Designing a nanobody against Immunity protein 22

The target is Immunity protein 22 from Bacilli, or possibly one domain of it: MADKNDVSLWLGNFSDKEALDKYVEVSYTEEGDSIPSQFEKDYKLGYYDRDLIERDWIPVKNKNIRELLEGFSYDEQLIPQFKNQETIYNSILLVYNYSYNKEEDKRISIVNQNYQINFVGVASYLDE

The starting binder is a nanobody of 124 residues: QVQLVESGGGLVQAGGSLRLSCAASGRLPGIYSMGWFRQAPGKEREFVAAISWSLGRAYYADSVKGRFTISRDNAKNTVYLQMNSLKPEDTAVYYCAAKENARHVFGPSDFAYWGQGTQVTVSS

This is the structural model for those sequences.
Amino acid sequence: MADKNDVSLWLGNFSDKEALDKYVEVSYTEEGDSIPSQFEKDYKLGYYDRDLIERDWIPVKNKNIRELLEGFSYDEQLIPQFKNQETIYNSILLVYNYSYNKEEDKRISIVNQNYQINFVGVASYLDE
Amino acid sequence: QVQLVESGGGLVQAGGSLRLSCAASGRLPGIYSMGWFRQAPGKEREFVAAISWSLGRAYYADSVKGRFTISRDNAKNTVYLQMNSLKPEDTAVYYCAAKENARHVFGPSDFAYWGQGTQVTVSS
Repeated sequence: MADKNDVSLWLGNFSDKEALDKYVEVSYTEEGDSIPSQFEKDYKLGYYDRDLIERDWIPVKNKNIRELLEGFSYDEQLIPQFKNQETIYNSILLVYNYSYNKEEDKRISIVNQNYQINFVGVASYLDE
Repeated sequence: QVQLVESGGGLVQAGGSLRLSCAASGRLPGIYSMGWFRQAPGKEREFVAAISWSLGRAYYADSVKGRFTISRDNAKNTVYLQMNSLKPEDTAVYYCAAKENARHVFGPSDFAYWGQGTQVTVSS
């Protein structure tokens, strides 16, 4: 319950929607054990509810936080809690009911030849 | 990759009720919302209702708000549309649709997968 009503935000640049989809995808061994997603590996995530991810890939990169977050759950409460960005992004990744700020070994930015992703921050929402 | 199968359409008198079902199968982890559209003869396909997968929030077109209820059964991967107080204007083919992004923007172009449609006819 400590993370209830927290939302953690990442913004990034991925080549297309499928690349972002694969980034968060969990796979399984032949024995049935889960293999963490690349997202989980990159950020060393603790427990979160994988059903509470909301994400989008947009074809025209943007730095305006209202435009980046518009349409996601509780967007009008979340938008004022973040700033417009200095970099333009095409990928939005929200994890509801999870606070990444509680992780001791936090990572902010990850950049490689395939993608870039940044942890932006945590906001809170009220159930209505 | 995702298949949607509607059921529950039919003929009903004005003031009556119908419940539509849409069963989803295939590669479901990529689906963020499911919903319903309808198309009457000579009209454009229009949004009716949707339900988000992440938080279970429901969204309705103004024309059906208060009369229709969308719900889901995650165990059966099925979405329902309970249609009450039906009017002749509700007569249409109803299509189930599924969305691959999490934004609550519900134009026809925002949905990636579609069912075959089921006819709903409301007689006066």

The site on the target spans strand residues Glu54, Arg55, Asp56 and Tyr96, loop residues Leu52 and Glu70 to Tyr74, and helical residues including Lys17, Glu67, Leu68 and Asp75. The nanobody meets it with its three binding loops, CDR1, CDR2 and CDR3. Numbering is sequential along each chain and follows no antibody scheme.

Every structure and effect on binding here comes from a prediction model's assessment of the interface, not from measurement. Each trial makes one replacement in the binder and is compared with the baseline, the best design up to that point.

What happens on changing tyrosine 32 to aspartate in CDR1? Predicted affinity stays about the same. Tyr32 lies against the target's Arg55 and hydrogen bonds to it, whereas the shorter Asp32 makes no lasting contact despite its complementary charge. The binder's Gly30 gains a backbone hydrogen bond to target Lys17, which may offset the loss. Tyrosine stays.

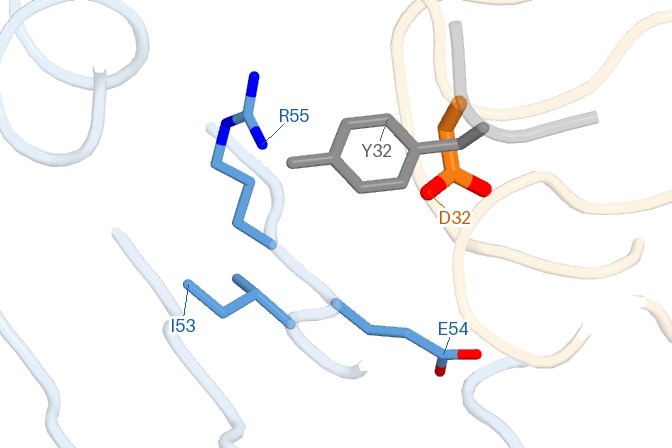
Tyrosine 32 to aspartate near target Glu54 and Arg55, with the old side chain gray, the new one orange and target residues blue. Each close-up shows one of several predicted models, with close polar atoms joined by dashes; the text goes by what most predictions agree on, which may be fewer bonds.

How does arginine 103 to asparagine fare in CDR3? It underperforms in silico. Arg103 rests against target Asp56 and Phe72, forms a salt bridge with Asp56, and hydrogen bonds to the backbone of Glu67, Leu68 and Glu70. With the short, neutral asparagine, the model cannot place the binder reliably, suggesting that arginine anchors the complex.

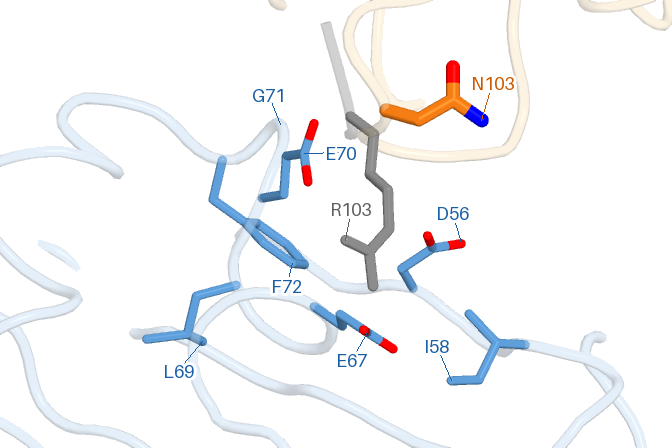
Arginine 103 to asparagine near target Asp56, Glu67, Glu70 and Phe72.

What about arginine 103 to glutamine? By the model, this variant is less likely to bind, and its placement is again uncertain. Glutamine is longer than asparagine but lacks arginine's charge and broad array of hydrogen bond donors, so it probably cannot tie Asp56 to the target's backbone oxygens. Arginine remains.

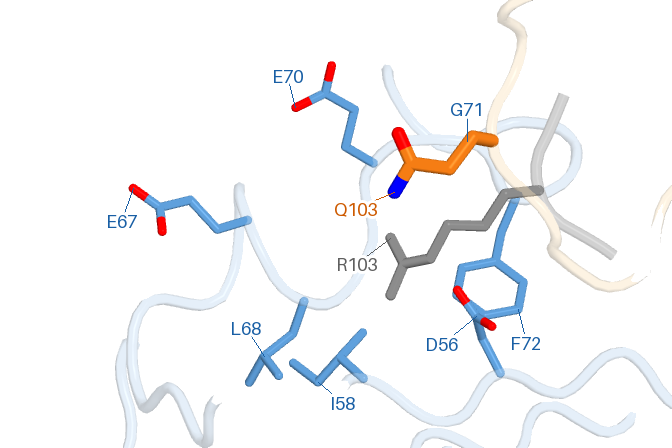
Arginine 103 to glutamine near target Asp56, Leu68, Glu70 and Phe72.

What does arginine 57 to asparagine do in CDR2? The design performs about equally in silico. Both side chains only graze target Ser73 and Tyr74, so there seems to be little gained or lost. The baseline is unchanged.

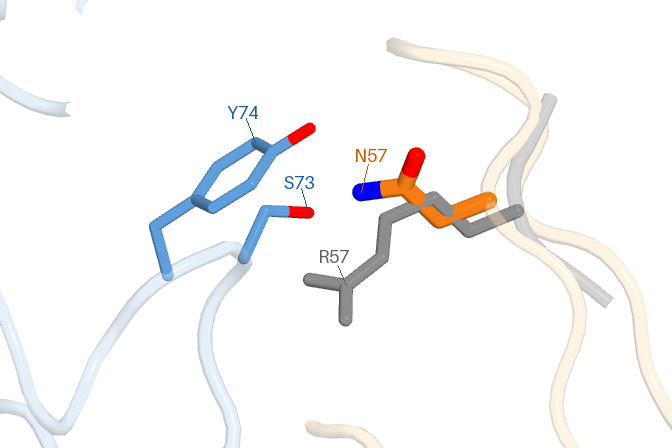
Arginine 57 to asparagine beside target Ser73 and Tyr74.

What follows from alanine 102 to proline in CDR3? The replacement is expected to enhance affinity. Ala102 sits against target Glu54 and Phe72 and shares a backbone hydrogen bond with Arg55. Proline gives up that bond but fits against all three residues. Elsewhere in the binder, Arg57 settles against target Tyr74, and Glu100 loses its backbone hydrogen bond to target Lys17. The ring may fill the space better and stiffen the loop beside Arg103. Pro102 joins the baseline.

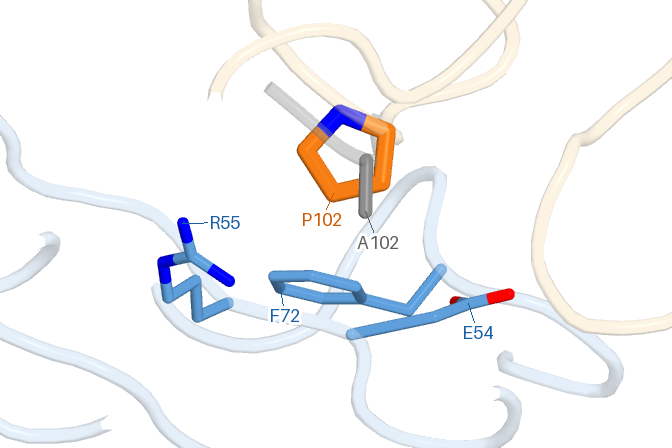
Alanine 102 to proline among target Glu54, Arg55 and Phe72.

How does leucine 55 to isoleucine compare in CDR2? The model finds it about as likely to bind. Leu55 nestles among target Leu52, Tyr74 and Tyr96, while isoleucine, branched nearer the backbone, loses Tyr96. The binder's Arg57 gains a salt bridge with target Glu76, and its Pro102 trades contact with Glu54 for Asp56. These shifts appear to balance, and leucine stays.

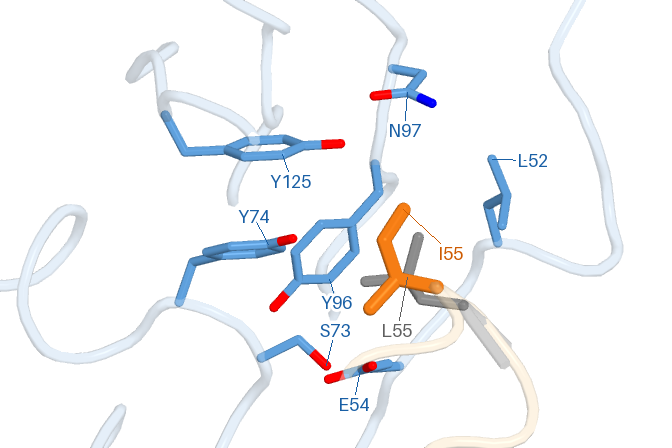
Leucine 55 to isoleucine near target Leu52, Tyr74 and Tyr96.

What is the effect of arginine 57 to leucine? This variant outperforms the baseline in silico. Arg57 leans on target Tyr74, whereas leucine covers Ser73 as well, and the binder's Pro102 gains contact with target Asp56. A compact nonpolar side chain plausibly suits the aromatic surface better than a long charged one. Leu57 is carried forward alongside Pro102.

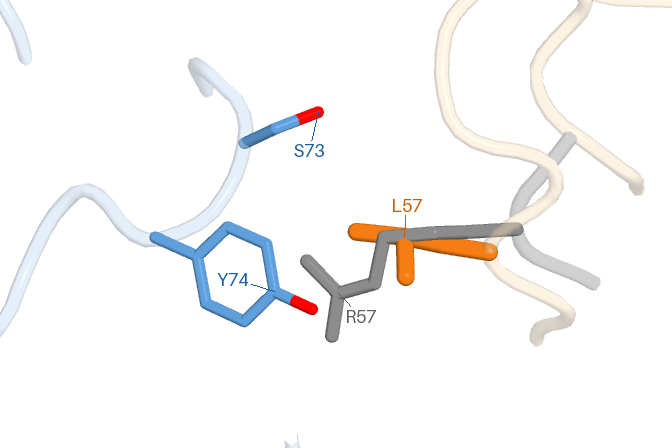
Arginine 57 to leucine beside target Ser73 and Tyr74.

Where does tyrosine 32 to serine leave the design? Expected affinity hardly moves. The small serine loses tyrosine's hold on target Arg55, and the binder's Asn101 loses a hydrogen bond to target Asp56. The contacts do not explain why this costs so little. Tyr32 is retained.

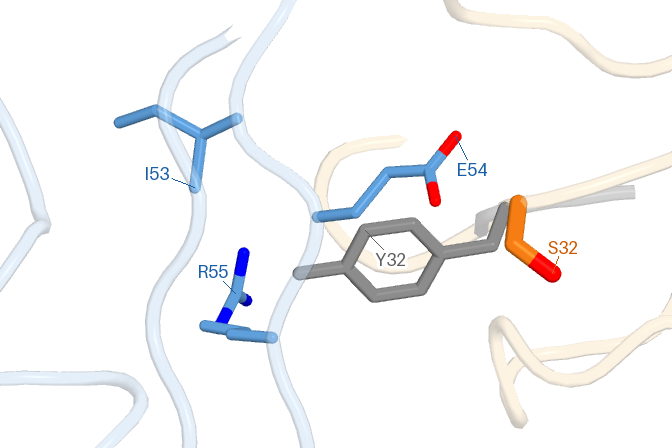
Tyrosine 32 to serine near target Ile53, Glu54 and Arg55.

What comes of leucine 57 to lysine? It is expected to reduce affinity. Leucine lies against target Ser73 and Tyr74, but lysine merely brushes Tyr74, and the binder's Arg103 loses its hydrogen bond to the backbone of target Glu67. Since arginine and asparagine offered no such benefit as leucine here either, nonpolar contact seems to be what counts. Leu57 stays.

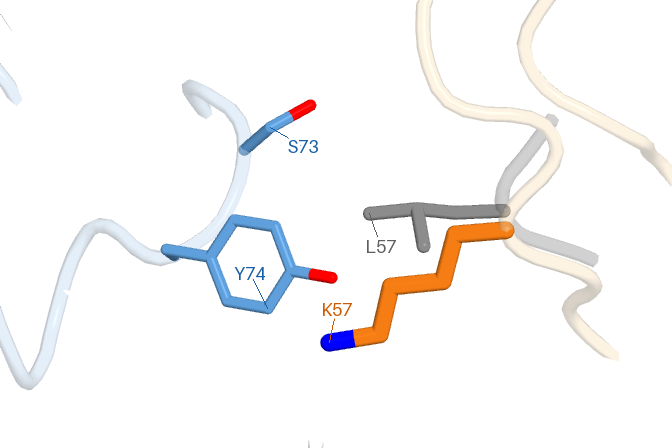
Leucine 57 to lysine beside target Ser73 and Tyr74.

How does the design respond to proline 29 to asparagine in CDR1? Predicted binding is much the same. Proline only skims target Arg55, and asparagine is just as marginal toward Arg55 and Glu25. Neither side chain seems to contribute much, and proline is kept.

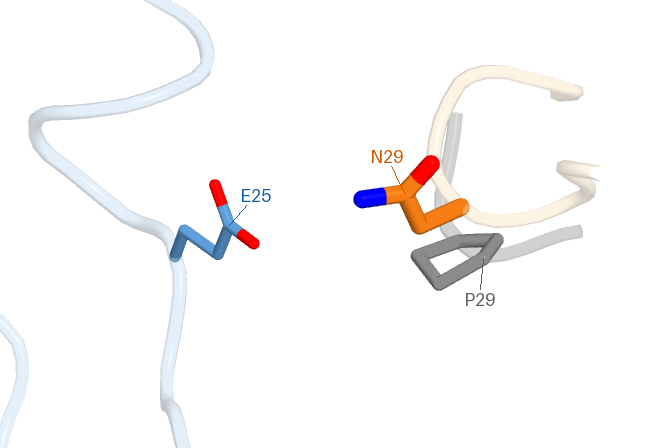
Proline 29 to asparagine near target Glu25.

What does tyrosine 32 to glutamine bring? The model makes this design far more likely to bind. Like tyrosine, glutamine lies along target Arg55, but its hydrogen bond goes to that residue's backbone. The binder's Pro29 also gains a backbone hydrogen bond to Arg55, and its Glu100 gains close contact with target Lys17. At target Asp56, binder Asn101 exchanges a hydrogen bond for close contact, while Pro102 moves away. Glutamine may have the reach that aspartate and serine lack, while being slim enough to let CDR1 settle against the strand. Gln32 enters the baseline with Leu57 and Pro102.

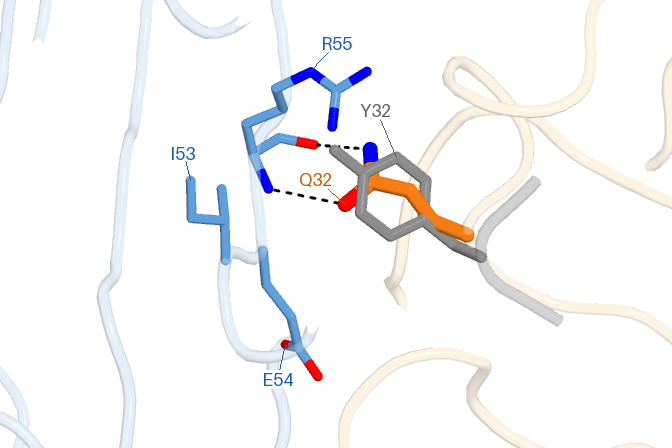
Tyrosine 32 to glutamine near target Ile53, Glu54 and Arg55.

How does arginine 103 to glutamine fare on this baseline? It underperforms by a wide margin in silico. Arginine contacts target Asp56, Gly71 and Phe72, with the salt bridge to Asp56 and hydrogen bonds to the Leu68 and Glu70 backbone. Glutamine keeps only the Gly71 contact. Its neighbors shift too: Asn101 leaves target Asp56, Pro102 slides from Glu54 to Asp56, and His104 loses its backbone bond to Gly71. Arg103 appears to hold this stretch of CDR3 in place, and it remains.

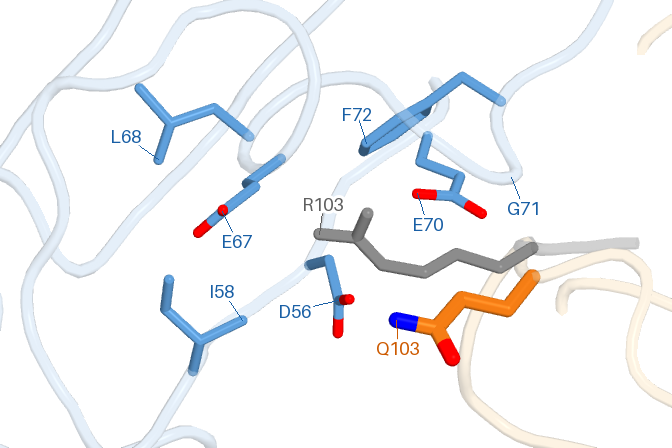
Arginine 103 to glutamine near target Asp56, Glu70, Gly71 and Phe72.

What results from alanine 112 to glutamate in CDR3? No clear change in affinity is predicted. Neither residue engages the target consistently, which probably explains the tolerance. Elsewhere, binder Glu100 comes near the like-charged target Asp21, and Pro102 takes over from Asn101 against target Asp56. Alanine stays.

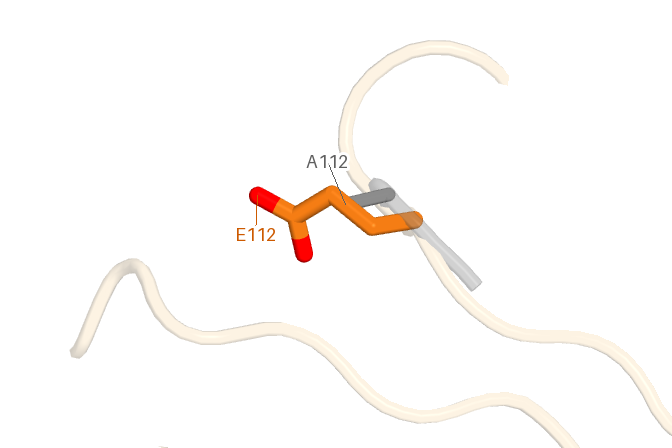
Alanine 112 to glutamate, with no target residue close enough to be drawn.

What about histidine 104 to lysine in CDR3? The two designs are about level in silico. Both residues sit against target Gly71 and bond to it backbone to backbone. Lysine turns histidine's hydrogen bond with target Asp75 into a salt bridge, perhaps gaining little because water competes for the charges. His104 is retained.

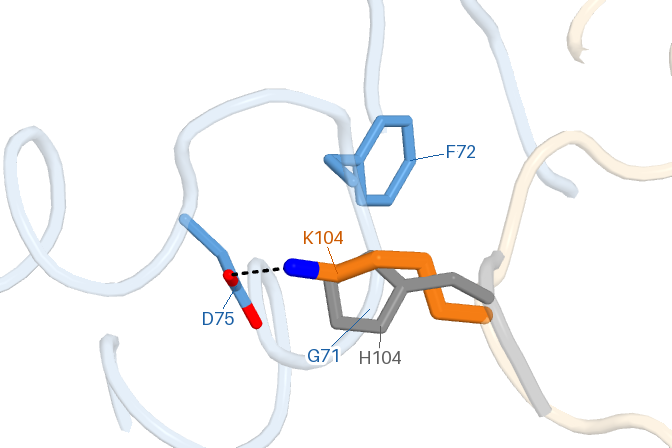
Histidine 104 to lysine near target Gly71, Phe72 and Asp75.

What happens with arginine 27 to histidine in CDR1? By the model, the likelihood of binding is essentially unchanged. Neither side chain keeps in touch with the target, so the positive charge here seems dispensable. The baseline stands.

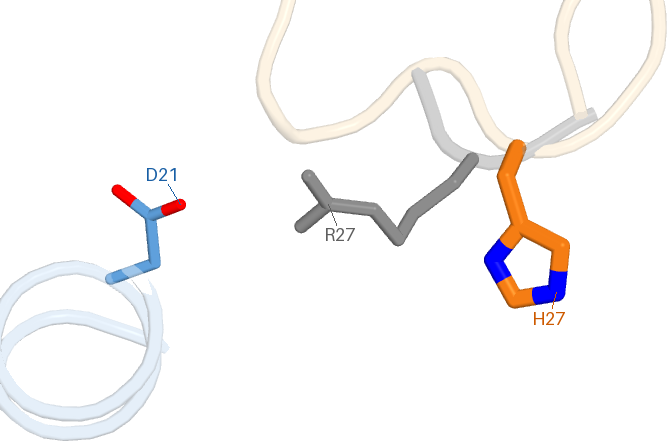
Arginine 27 to histidine near target Asp21.

How does proline 29 to tyrosine turn out? Modelled affinity is similar. Tyrosine preserves the backbone hydrogen bond to target Arg55 and adds contact with Asp21, but a ring against that charged side chain apparently offers little. Pro29 stays.

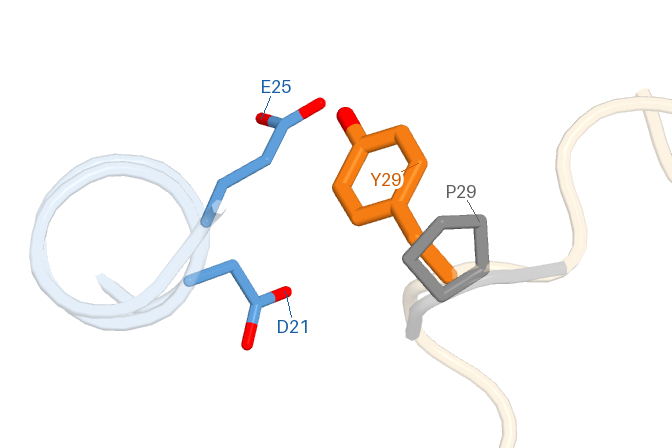
Proline 29 to tyrosine near target Asp21 and Glu25.

What does arginine 103 to glycine do? A large drop in affinity is expected. Without a side chain, the Asp56 salt bridge, the Phe72 contact and the bonds to the Leu68 and Glu70 backbone all vanish. Gly103 bonds to the backbone of target Gly71 while binder His104 loses that bond, and Asn101 and Pro102 shift as they did with glutamine. Added flexibility may worsen the loss. Arginine is kept.

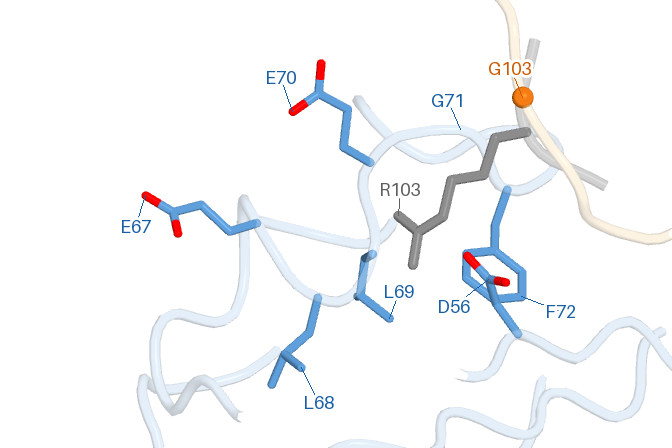
Arginine 103 to glycine near target Asp56, Leu68, Gly71 and Phe72.

The best design overall combines tyrosine 32 to glutamine, arginine 57 to leucine and alanine 102 to proline. It far outperforms the starting nanobody in silico, and the model is confident about its interface.

Its sequence is: QVQLVESGGGLVQAGGSLRLSCAASGRLPGIQSMGWFRQAPGKEREFVAAISWSLGLAYYADSVKGRFTISRDNAKNTVYLQMNSLKPEDTAVYYCAAKENPRHVFGPSDFAYWGQGTQVTVSS

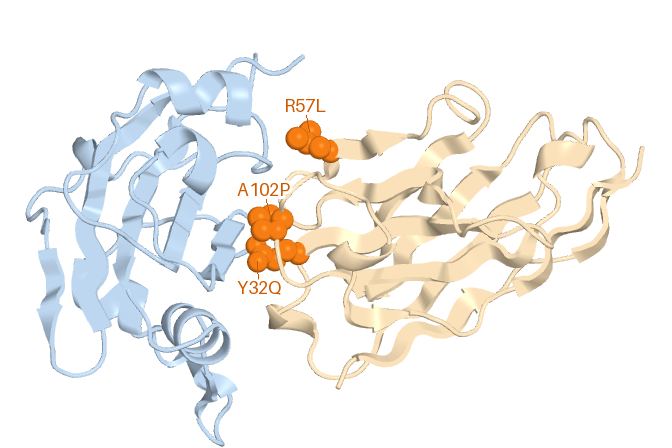
The whole final complex, with the target pale blue, the binder pale orange and the side chains that differ from the start as orange spheres.

For this target, the predictions favor an interface built around arginine at binder position 103, pairing with target Asp56 and bonding to the Leu68 and Glu70 backbone. Beside it, they favor proline at 102 against target Glu54, Arg55 and Phe72, and histidine or lysine at 104 to meet Gly71 and Asp75. In CDR1, they favor glutamine at 32, a slender polar side chain that reaches the backbone of target Arg55. In CDR2, they favor leucine at 57 over target Ser73 and Tyr74, with leucine or isoleucine at 55 against Leu52 and Tyr74. Binder Ser54, Glu100 and Asn101 also meet target Glu54, Lys17 and Asp56 respectively, though they were never varied.

The predictions argue against shorter, neutral residues at binder position 103 and long, positively charged ones at 57. They show little to gain from aspartate or serine at 32, or from the replacements tried at 27, 29 and 112.